The target is an excisionase family DNA-binding protein from Actinomycetes, possibly a single domain of it.

Target sequence: MSPCDHGDSDPTVALLSVEEAARRLGIGRTVCYRLISAGELESVTVGRLRRVPADAIPEYVSRLRASSRPLVQSAA

Starting antibody, heavy chain (HC) then light chain (LC), each numbered straight through from its first residue: VH: QVQLQQSGPGLVKPSQTLSLTCAISGDSSISDDYFYNWIRQSPSRGLEWLGRILSIDPEVNDYALSVKSRITINPDTSKNQFSLQLNSVTPEDTAVYYCARPGNGVGGALAIWGQGTLVTVSS VL: DIQMTQSPSSLSASVGDRVTITCRASQTRKKRLAWYQQKPGKAPKLLIYAASSLQSGVPSRFSGSGSGTDFTLTISSLQPEDFATYYCQQLGLEITFGQGTKVEIK

Every judgement about binding in this talk, like every structure, comes from computation; nothing was measured at the bench.

## Trial 1: HC D32W

The first replacement put tryptophan at HC 32, in the first heavy-chain loop, CDR-H1. Once the binder underwent D32W, its complex with the target was predicted to form less readily. In the baseline, which here was the starting design, D32 lay against target R48. The model could not place W32 with any confidence. The likely reason is charge: aspartate suits a neighboring arginine, and tryptophan has no negative charge to offer. The baseline stayed as it was.

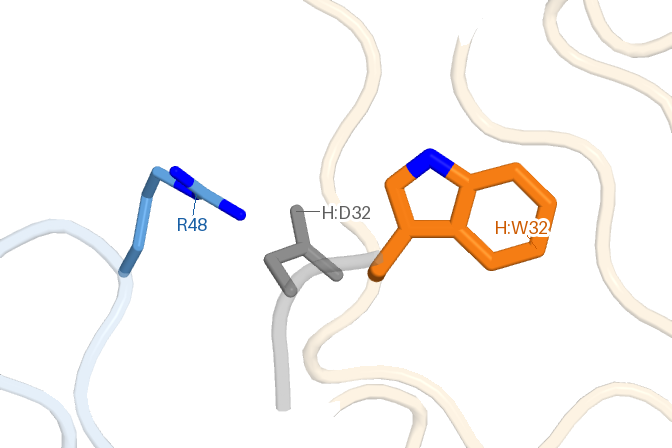
HC D32W near target R48 (old side chain gray, new one orange, target blue) and its consequence for complex formation with the target: a predicted loss. Only one of the repeated predictions is pictured each time, with dashes for its possible hydrogen bonds; a bond that most other predictions lack is treated as absent in the text.

## Trial 2: HC V106G and G108L

Next came two replacements in CDR-H3, the third heavy-chain loop. For this binder, V106G and G108L together were predicted to help binding. Neither V106 nor G108 had made a lasting contact. Afterwards G106 still had none, but L108 rested on target S37. Nearby, HC G105 paired backbone to backbone with target T45, while HC N104 lost its hydrogen bond to that same residue. Leucine probably helped by offering a greasy surface where glycine had no side chain, though the pair was tested together and the credit is shared. This design became the baseline.

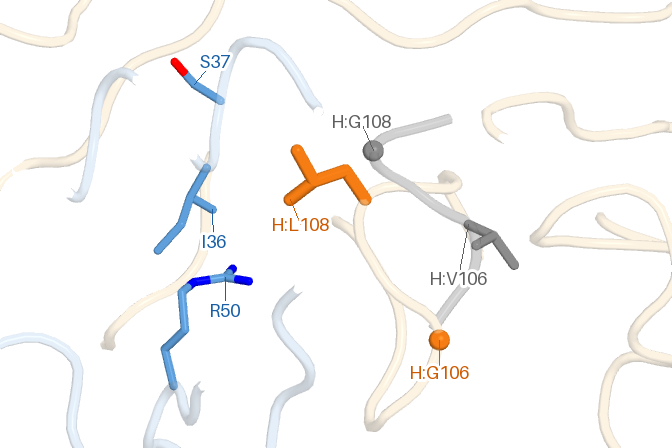
HC V106G and G108L near target I36, S37 and R50, and their joint consequence for complex formation with the target: a predicted gain.

## Trial 3: HC E59D

This one shortened an acidic side chain in CDR-H2. If the binder underwent E59D, its complex with the target was expected to form more readily. E59 had touched target T30, and its backbone had hydrogen-bonded to target R34. D59 kept the backbone bond and gave up T30, and HC V60 next door lost its contact with R34. So the contact list got shorter while the prediction improved, and the contacts don't explain why. D59 went into the baseline.

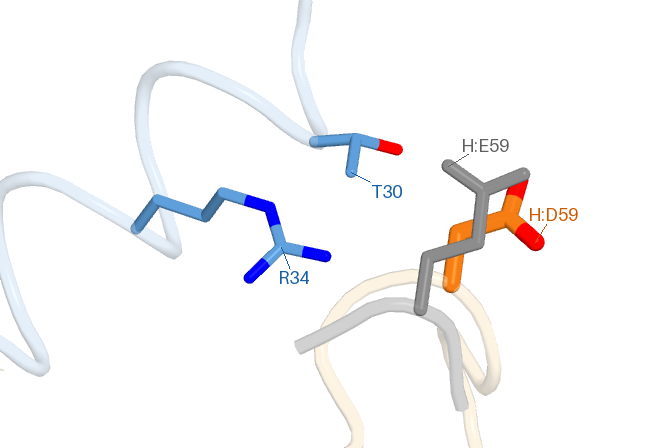
HC E59D near target T30 and R34 and its consequence for complex formation with the target: a predicted gain.

## Trial 4: LC R32K and L93W

Now the light chain, with one replacement in CDR-L1 and one in CDR-L3. For this binder, R32K and L93W were together predicted to help binding. K32 did what R32 had done, lying on target G39 and forming a salt bridge with target E40. The visible change was at 93: leucine had touched only target A38, whereas W93 covered R34, L35 and A38. A large aromatic ring can bury more surface, which is a fair guess at the reason, although R32K was never tested apart from it. Both replacements were carried forward.

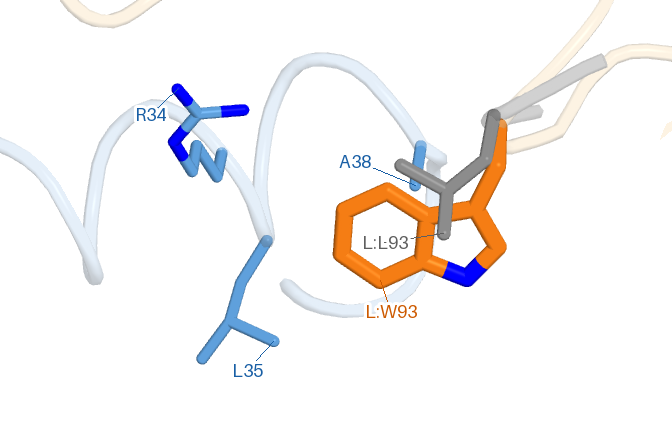
LC L93W near target R34, L35 and A38, and the consequence of the trial's pair for complex formation with the target: a predicted gain.

## Trial 5: HC I30L and G105E

Here a conservative swap in CDR-H1 was joined to a drastic one in CDR-H3. With I30L and G105E in the binder, its complex with the target was predicted to form much less readily. Position 30 had no steady contact before or after. G105 had held target T45 through backbone hydrogen bonds; E105 merely came near T45, and HC Y34 lost its own hydrogen bond there. A bulky charged side chain probably disturbed a close backbone contact, but the two replacements weren't separated. The baseline held.

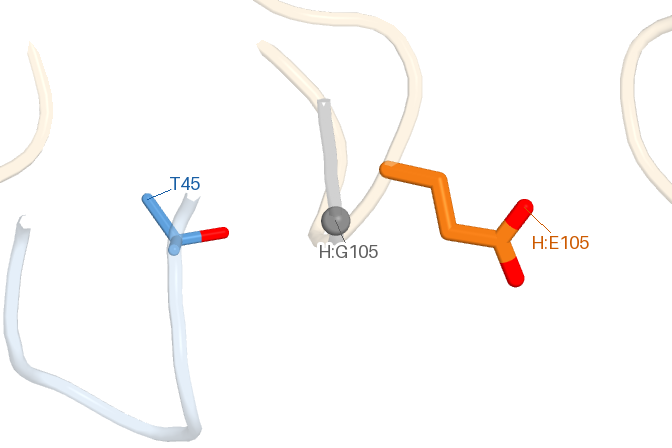
HC G105E near target T45, and the consequence of the trial's pair for complex formation with the target: a predicted loss.

## Trial 6: HC D59H

Back to position 59, this time with histidine. For this binder, D59H was predicted to hinder binding. D59's backbone had hydrogen-bonded to target R34, and H59 made no steady contact at all. HC D62 did pick up a salt bridge with R34, evidently not enough to compensate. Losing the backbone bond is the plainest candidate for the cause. D59 stayed in the baseline.

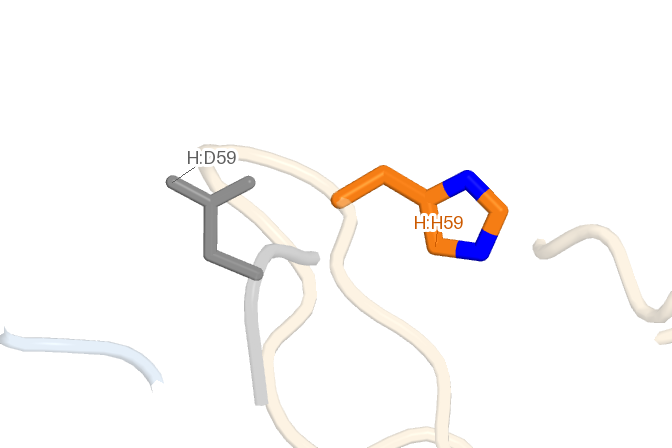
HC D59H, with the old binder laid onto the new pose, and its consequence for complex formation with the target: a predicted loss.

## Trial 7: HC G106V

This replacement put back the valine that trial 2 had removed, now in the improved background. Once the binder underwent G106V, its complex was predicted to form less readily. G106 had sat lightly near target S43 and V44. V106 lost even that, while N104 regained a hydrogen bond to target T45. Size is the likely issue, with glycine fitting where a branched side chain crowds. Because this trial changed one residue only, it also suggests that V106G contributed to the earlier gain. Glycine was kept.

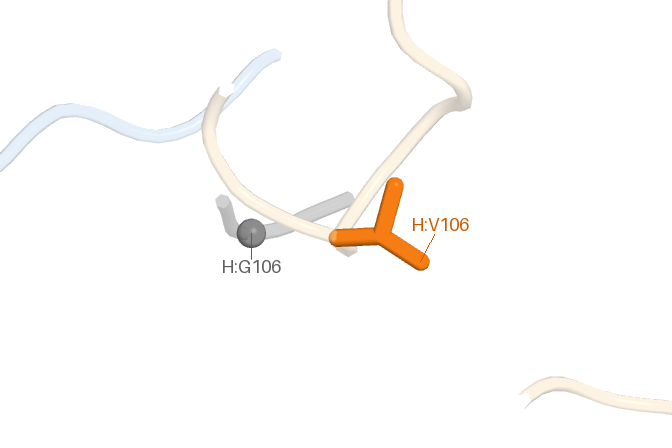
HC G106V, with the old binder laid onto the new pose, and its consequence for complex formation with the target: a predicted loss.

## Trial 8: HC D27R and S29K

Two positive charges went into CDR-H1. For this binder, D27R and S29K were together predicted to hinder binding badly. D27 had formed a salt bridge with target R48; R27 had no steady contact. K29, like S29 before it, only brushed R48. A new salt bridge from HC D62 to target R34 didn't rescue the design. Like charges repel, so adding arginine and lysine beside an arginine probably did the damage, in what proportion we can't say. The baseline was unchanged.

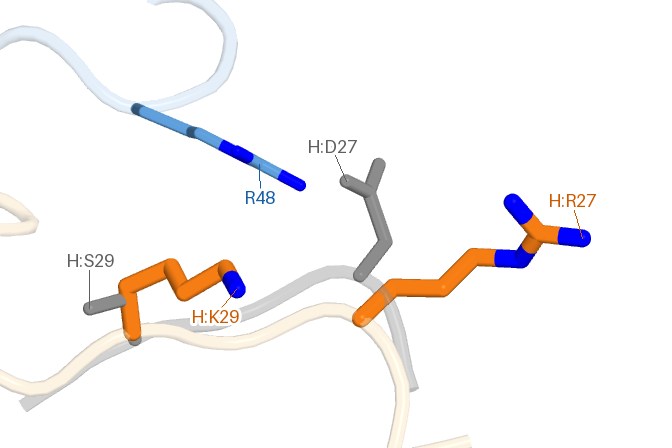
HC D27R and S29K near target R48 and their joint consequence for complex formation with the target: a predicted loss.

## Trial 9: HC D59Q

Position 59 again, with glutamine. With D59Q in the binder, its complex with the target was predicted to form about as readily as before. The backbone hydrogen bond to target R34 was there in both versions. That bond comes from the main chain, which may be why a neutral side chain could stand in for an acidic one. With nothing gained, the baseline kept D59.

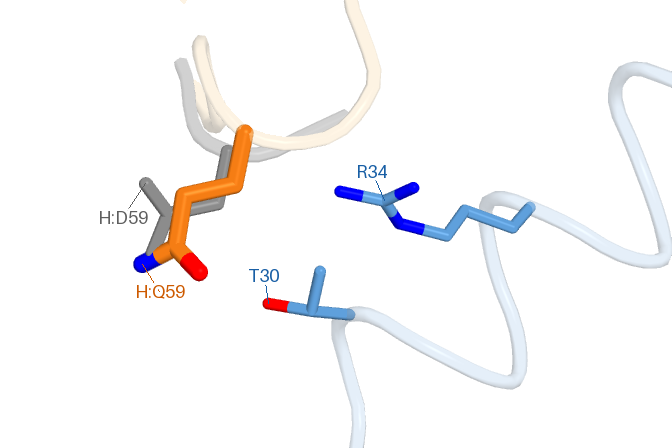
HC D59Q near target T30 and R34 and its consequence for complex formation with the target: no predicted difference.

## Trial 10: HC D59M and G106T

This trial combined two positions we had already visited. For this binder, D59M and G106T were together predicted to hinder binding badly. M59 kept the backbone bond to target R34. T106 lost the light contact with S43 and V44, and neighboring G105 lost its backbone pairing with target T45. Since valine at 106 had hurt by itself, added bulk there is a reasonable suspect again, but methionine's share is unknown. Neither replacement was kept.

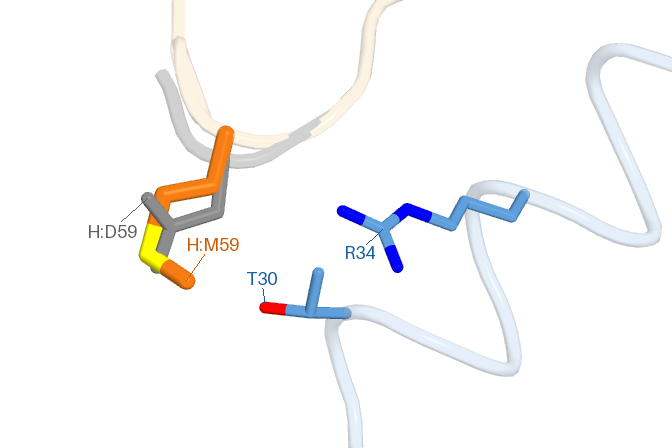
HC D59M near target T30 and R34, and the consequence of the trial's pair for complex formation with the target: a predicted loss.

## Trial 11: HC P102V

One replacement, near the start of CDR-H3. Once the binder underwent P102V, its complex with the target was predicted to form more readily. P102 had no steady contact, and V102 made only a glancing one with target R50. HC D62 gained a salt bridge with target R34, but the same bridge had turned up in trials 6 and 8, which both lost. G105 gave up its backbone pairing with T45. The contacts, then, don't account for the gain. V102 joined the baseline.

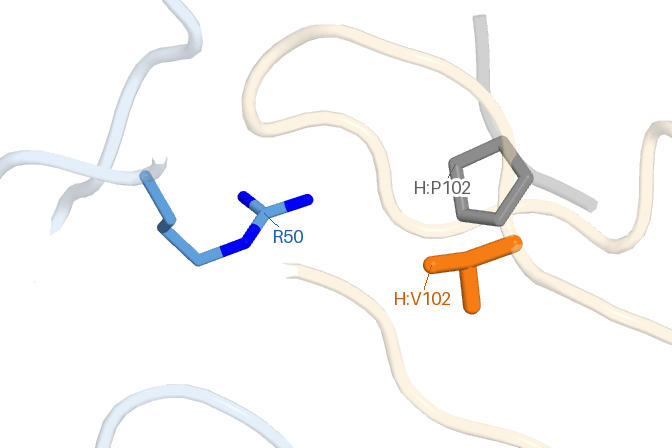
HC P102V near target R50 and its consequence for complex formation with the target: a predicted gain.

## Trial 12: HC Y34D and R52F

These fell in CDR-H1 and CDR-H2. For this binder, Y34D and R52F were together predicted to hinder binding badly. Y34 had lain on target R48; D34 formed a salt bridge with target R50 instead. R52 had both hydrogen-bonded to target S37 and lain against it, and F52 kept only the second. HC D33 also lost its contact with target L49. Phenylalanine's side chain can't hydrogen-bond to a serine as arginine's can, which may explain part of the loss. The baseline stood.

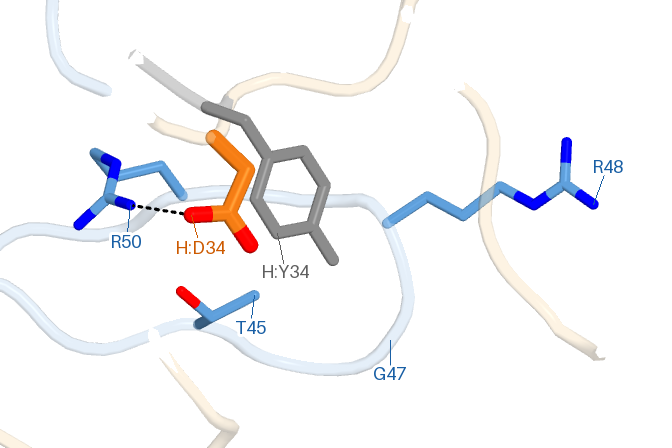
HC Y34D near target T45, G47, R48 and R50, and the consequence of the trial's pair for complex formation with the target: a predicted loss.

## Trial 13: HC D33E and Y34W

Two neighbors in CDR-H1 changed, each to a larger relative. With D33E and Y34W in the binder, its complex was predicted to form much less readily. E33 still hydrogen-bonded to target R50 and added a bond to target Y33, but it no longer touched R48 or L49. W34 moved from R48 to target T45. Charge was preserved at 33 and an aromatic ring at 34, so the extra size is the likelier problem, at one position or both. Neither was carried forward.

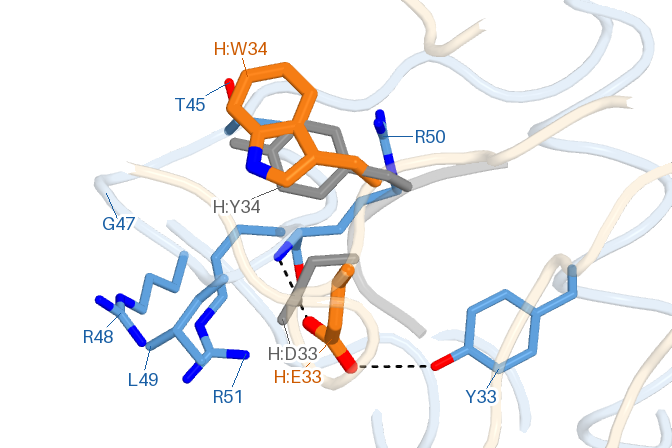
HC D33E and Y34W near target Y33, T45, R48, L49 and R50 and their joint consequence for complex formation with the target: a predicted loss.

## Trial 14: HC D32I and L108P

Position 32 returned, alongside 108. For this binder, D32I and L108P were together predicted to hinder binding badly. In this baseline D32 formed a salt bridge with target R29 and touched target Y33. I32 lay on R48, L49 and R50 instead, P108 moved from S37 to A38, and the whole binder shifted on the target. Isoleucine can't replace a salt bridge, which probably mattered, though proline may have played its part. D32 and L108 remained.

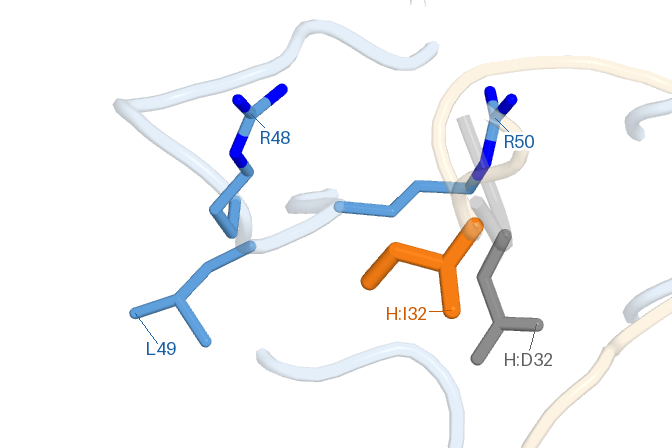
HC D32I near target R48, L49 and R50, with the old binder laid onto the new pose, and the consequence of the trial's pair for complex formation with the target: a predicted loss.

## Trial 15: HC S28R and L108A

Arginine went into CDR-H1 and alanine into CDR-H3. Once the binder underwent S28R and L108A, its complex was predicted to form much less readily. R28 hydrogen-bonded to the backbone of target G47, and A108 paired with S37 through its backbone. Yet the binder shifted again, and HC D33, Y34 and F35 lost contacts with target L49, R48 and I36 respectively. Alanine offers less greasy surface than leucine, a possible reason, but S28R can't be ruled out. The baseline was not replaced.

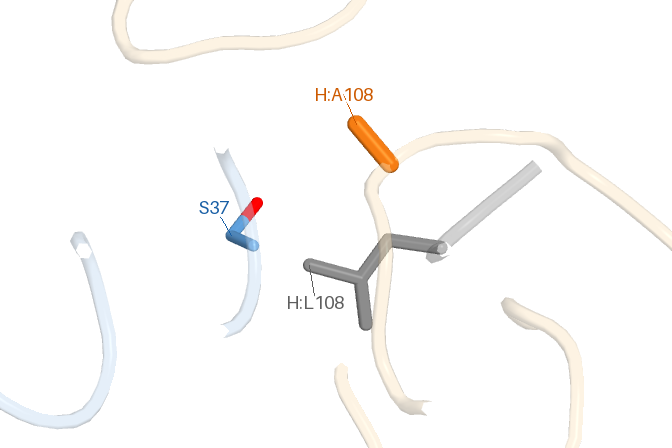
HC L108A near target S37, with the old binder laid onto the new pose, and the consequence of the trial's pair for complex formation with the target: a predicted loss.

## The best design

The best design was the baseline set in trial 11. It carried HC E59D, P102V, V106G and G108L, with LC R32K and L93W, and was predicted to bind far better than the starting antibody.

Final design, heavy chain then light chain: VH: QVQLQQSGPGLVKPSQTLSLTCAISGDSSISDDYFYNWIRQSPSRGLEWLGRILSIDPDVNDYALSVKSRITINPDTSKNQFSLQLNSVTPEDTAVYYCARVGNGGGLALAIWGQGTLVTVSS VL: DIQMTQSPSSLSASVGDRVTITCRASQTRKKKLAWYQQKPGKAPKLLIYAASSLQSGVPSRFSGSGSGTDFTLTISSLQPEDFATYYCQQLGWEITFGQGTKVEIK

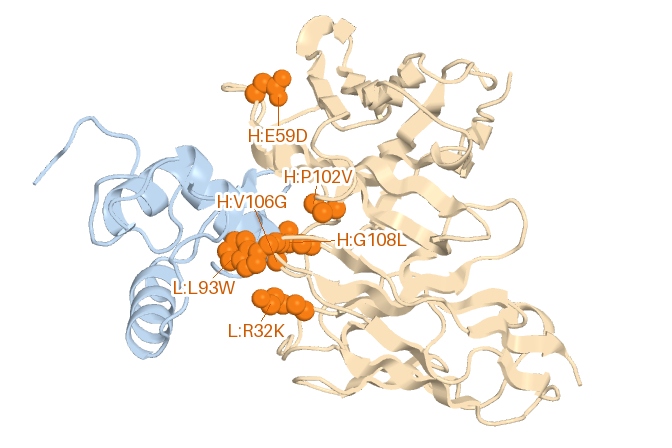
The whole final complex, target pale blue and binder pale orange, with the side chains that differ from the start shown as orange spheres.

## What this target wants from a binder

The predictions favor acidic side chains in CDR-H1, facing a target surface rich in arginine. In the final model, HC D32 reached R29 and D33 reached R50. Aspartate at 32 outdid tryptophan alone, and isoleucine in a pair. At 33, even glutamate came with a large loss, though Y34W was beside it. Added positive charge at 27, 28 and 29 appeared only in losing pairs, so it is best avoided here.

HC Y34 and R52 also look worth keeping: tyrosine against R48, and arginine hydrogen-bonding to S37. Their replacements all came in losing pairs, so that advice is tentative.

In CDR-H3, the predictions favor glycine at 106, where valine alone did worse. Glycine at 105, with its backbone near T45, and leucine at 108, against S37, are supported only by paired trials. Valine at 102 helped for reasons the contacts don't show.

Position 59 asks mainly for a backbone bond to R34. Aspartate and glutamine did equally well, glutamate did less well, and histidine lost both the bond and ground. Keeping the bond was no guarantee, since methionine kept it in a losing pair.

On the light chain, the predictions favor a broad aromatic at 93, over R34, L35 and A38, and a positive charge at 32 for E40. LC K30, left near the like-charged R63, was never tested and would be a sensible place to look next.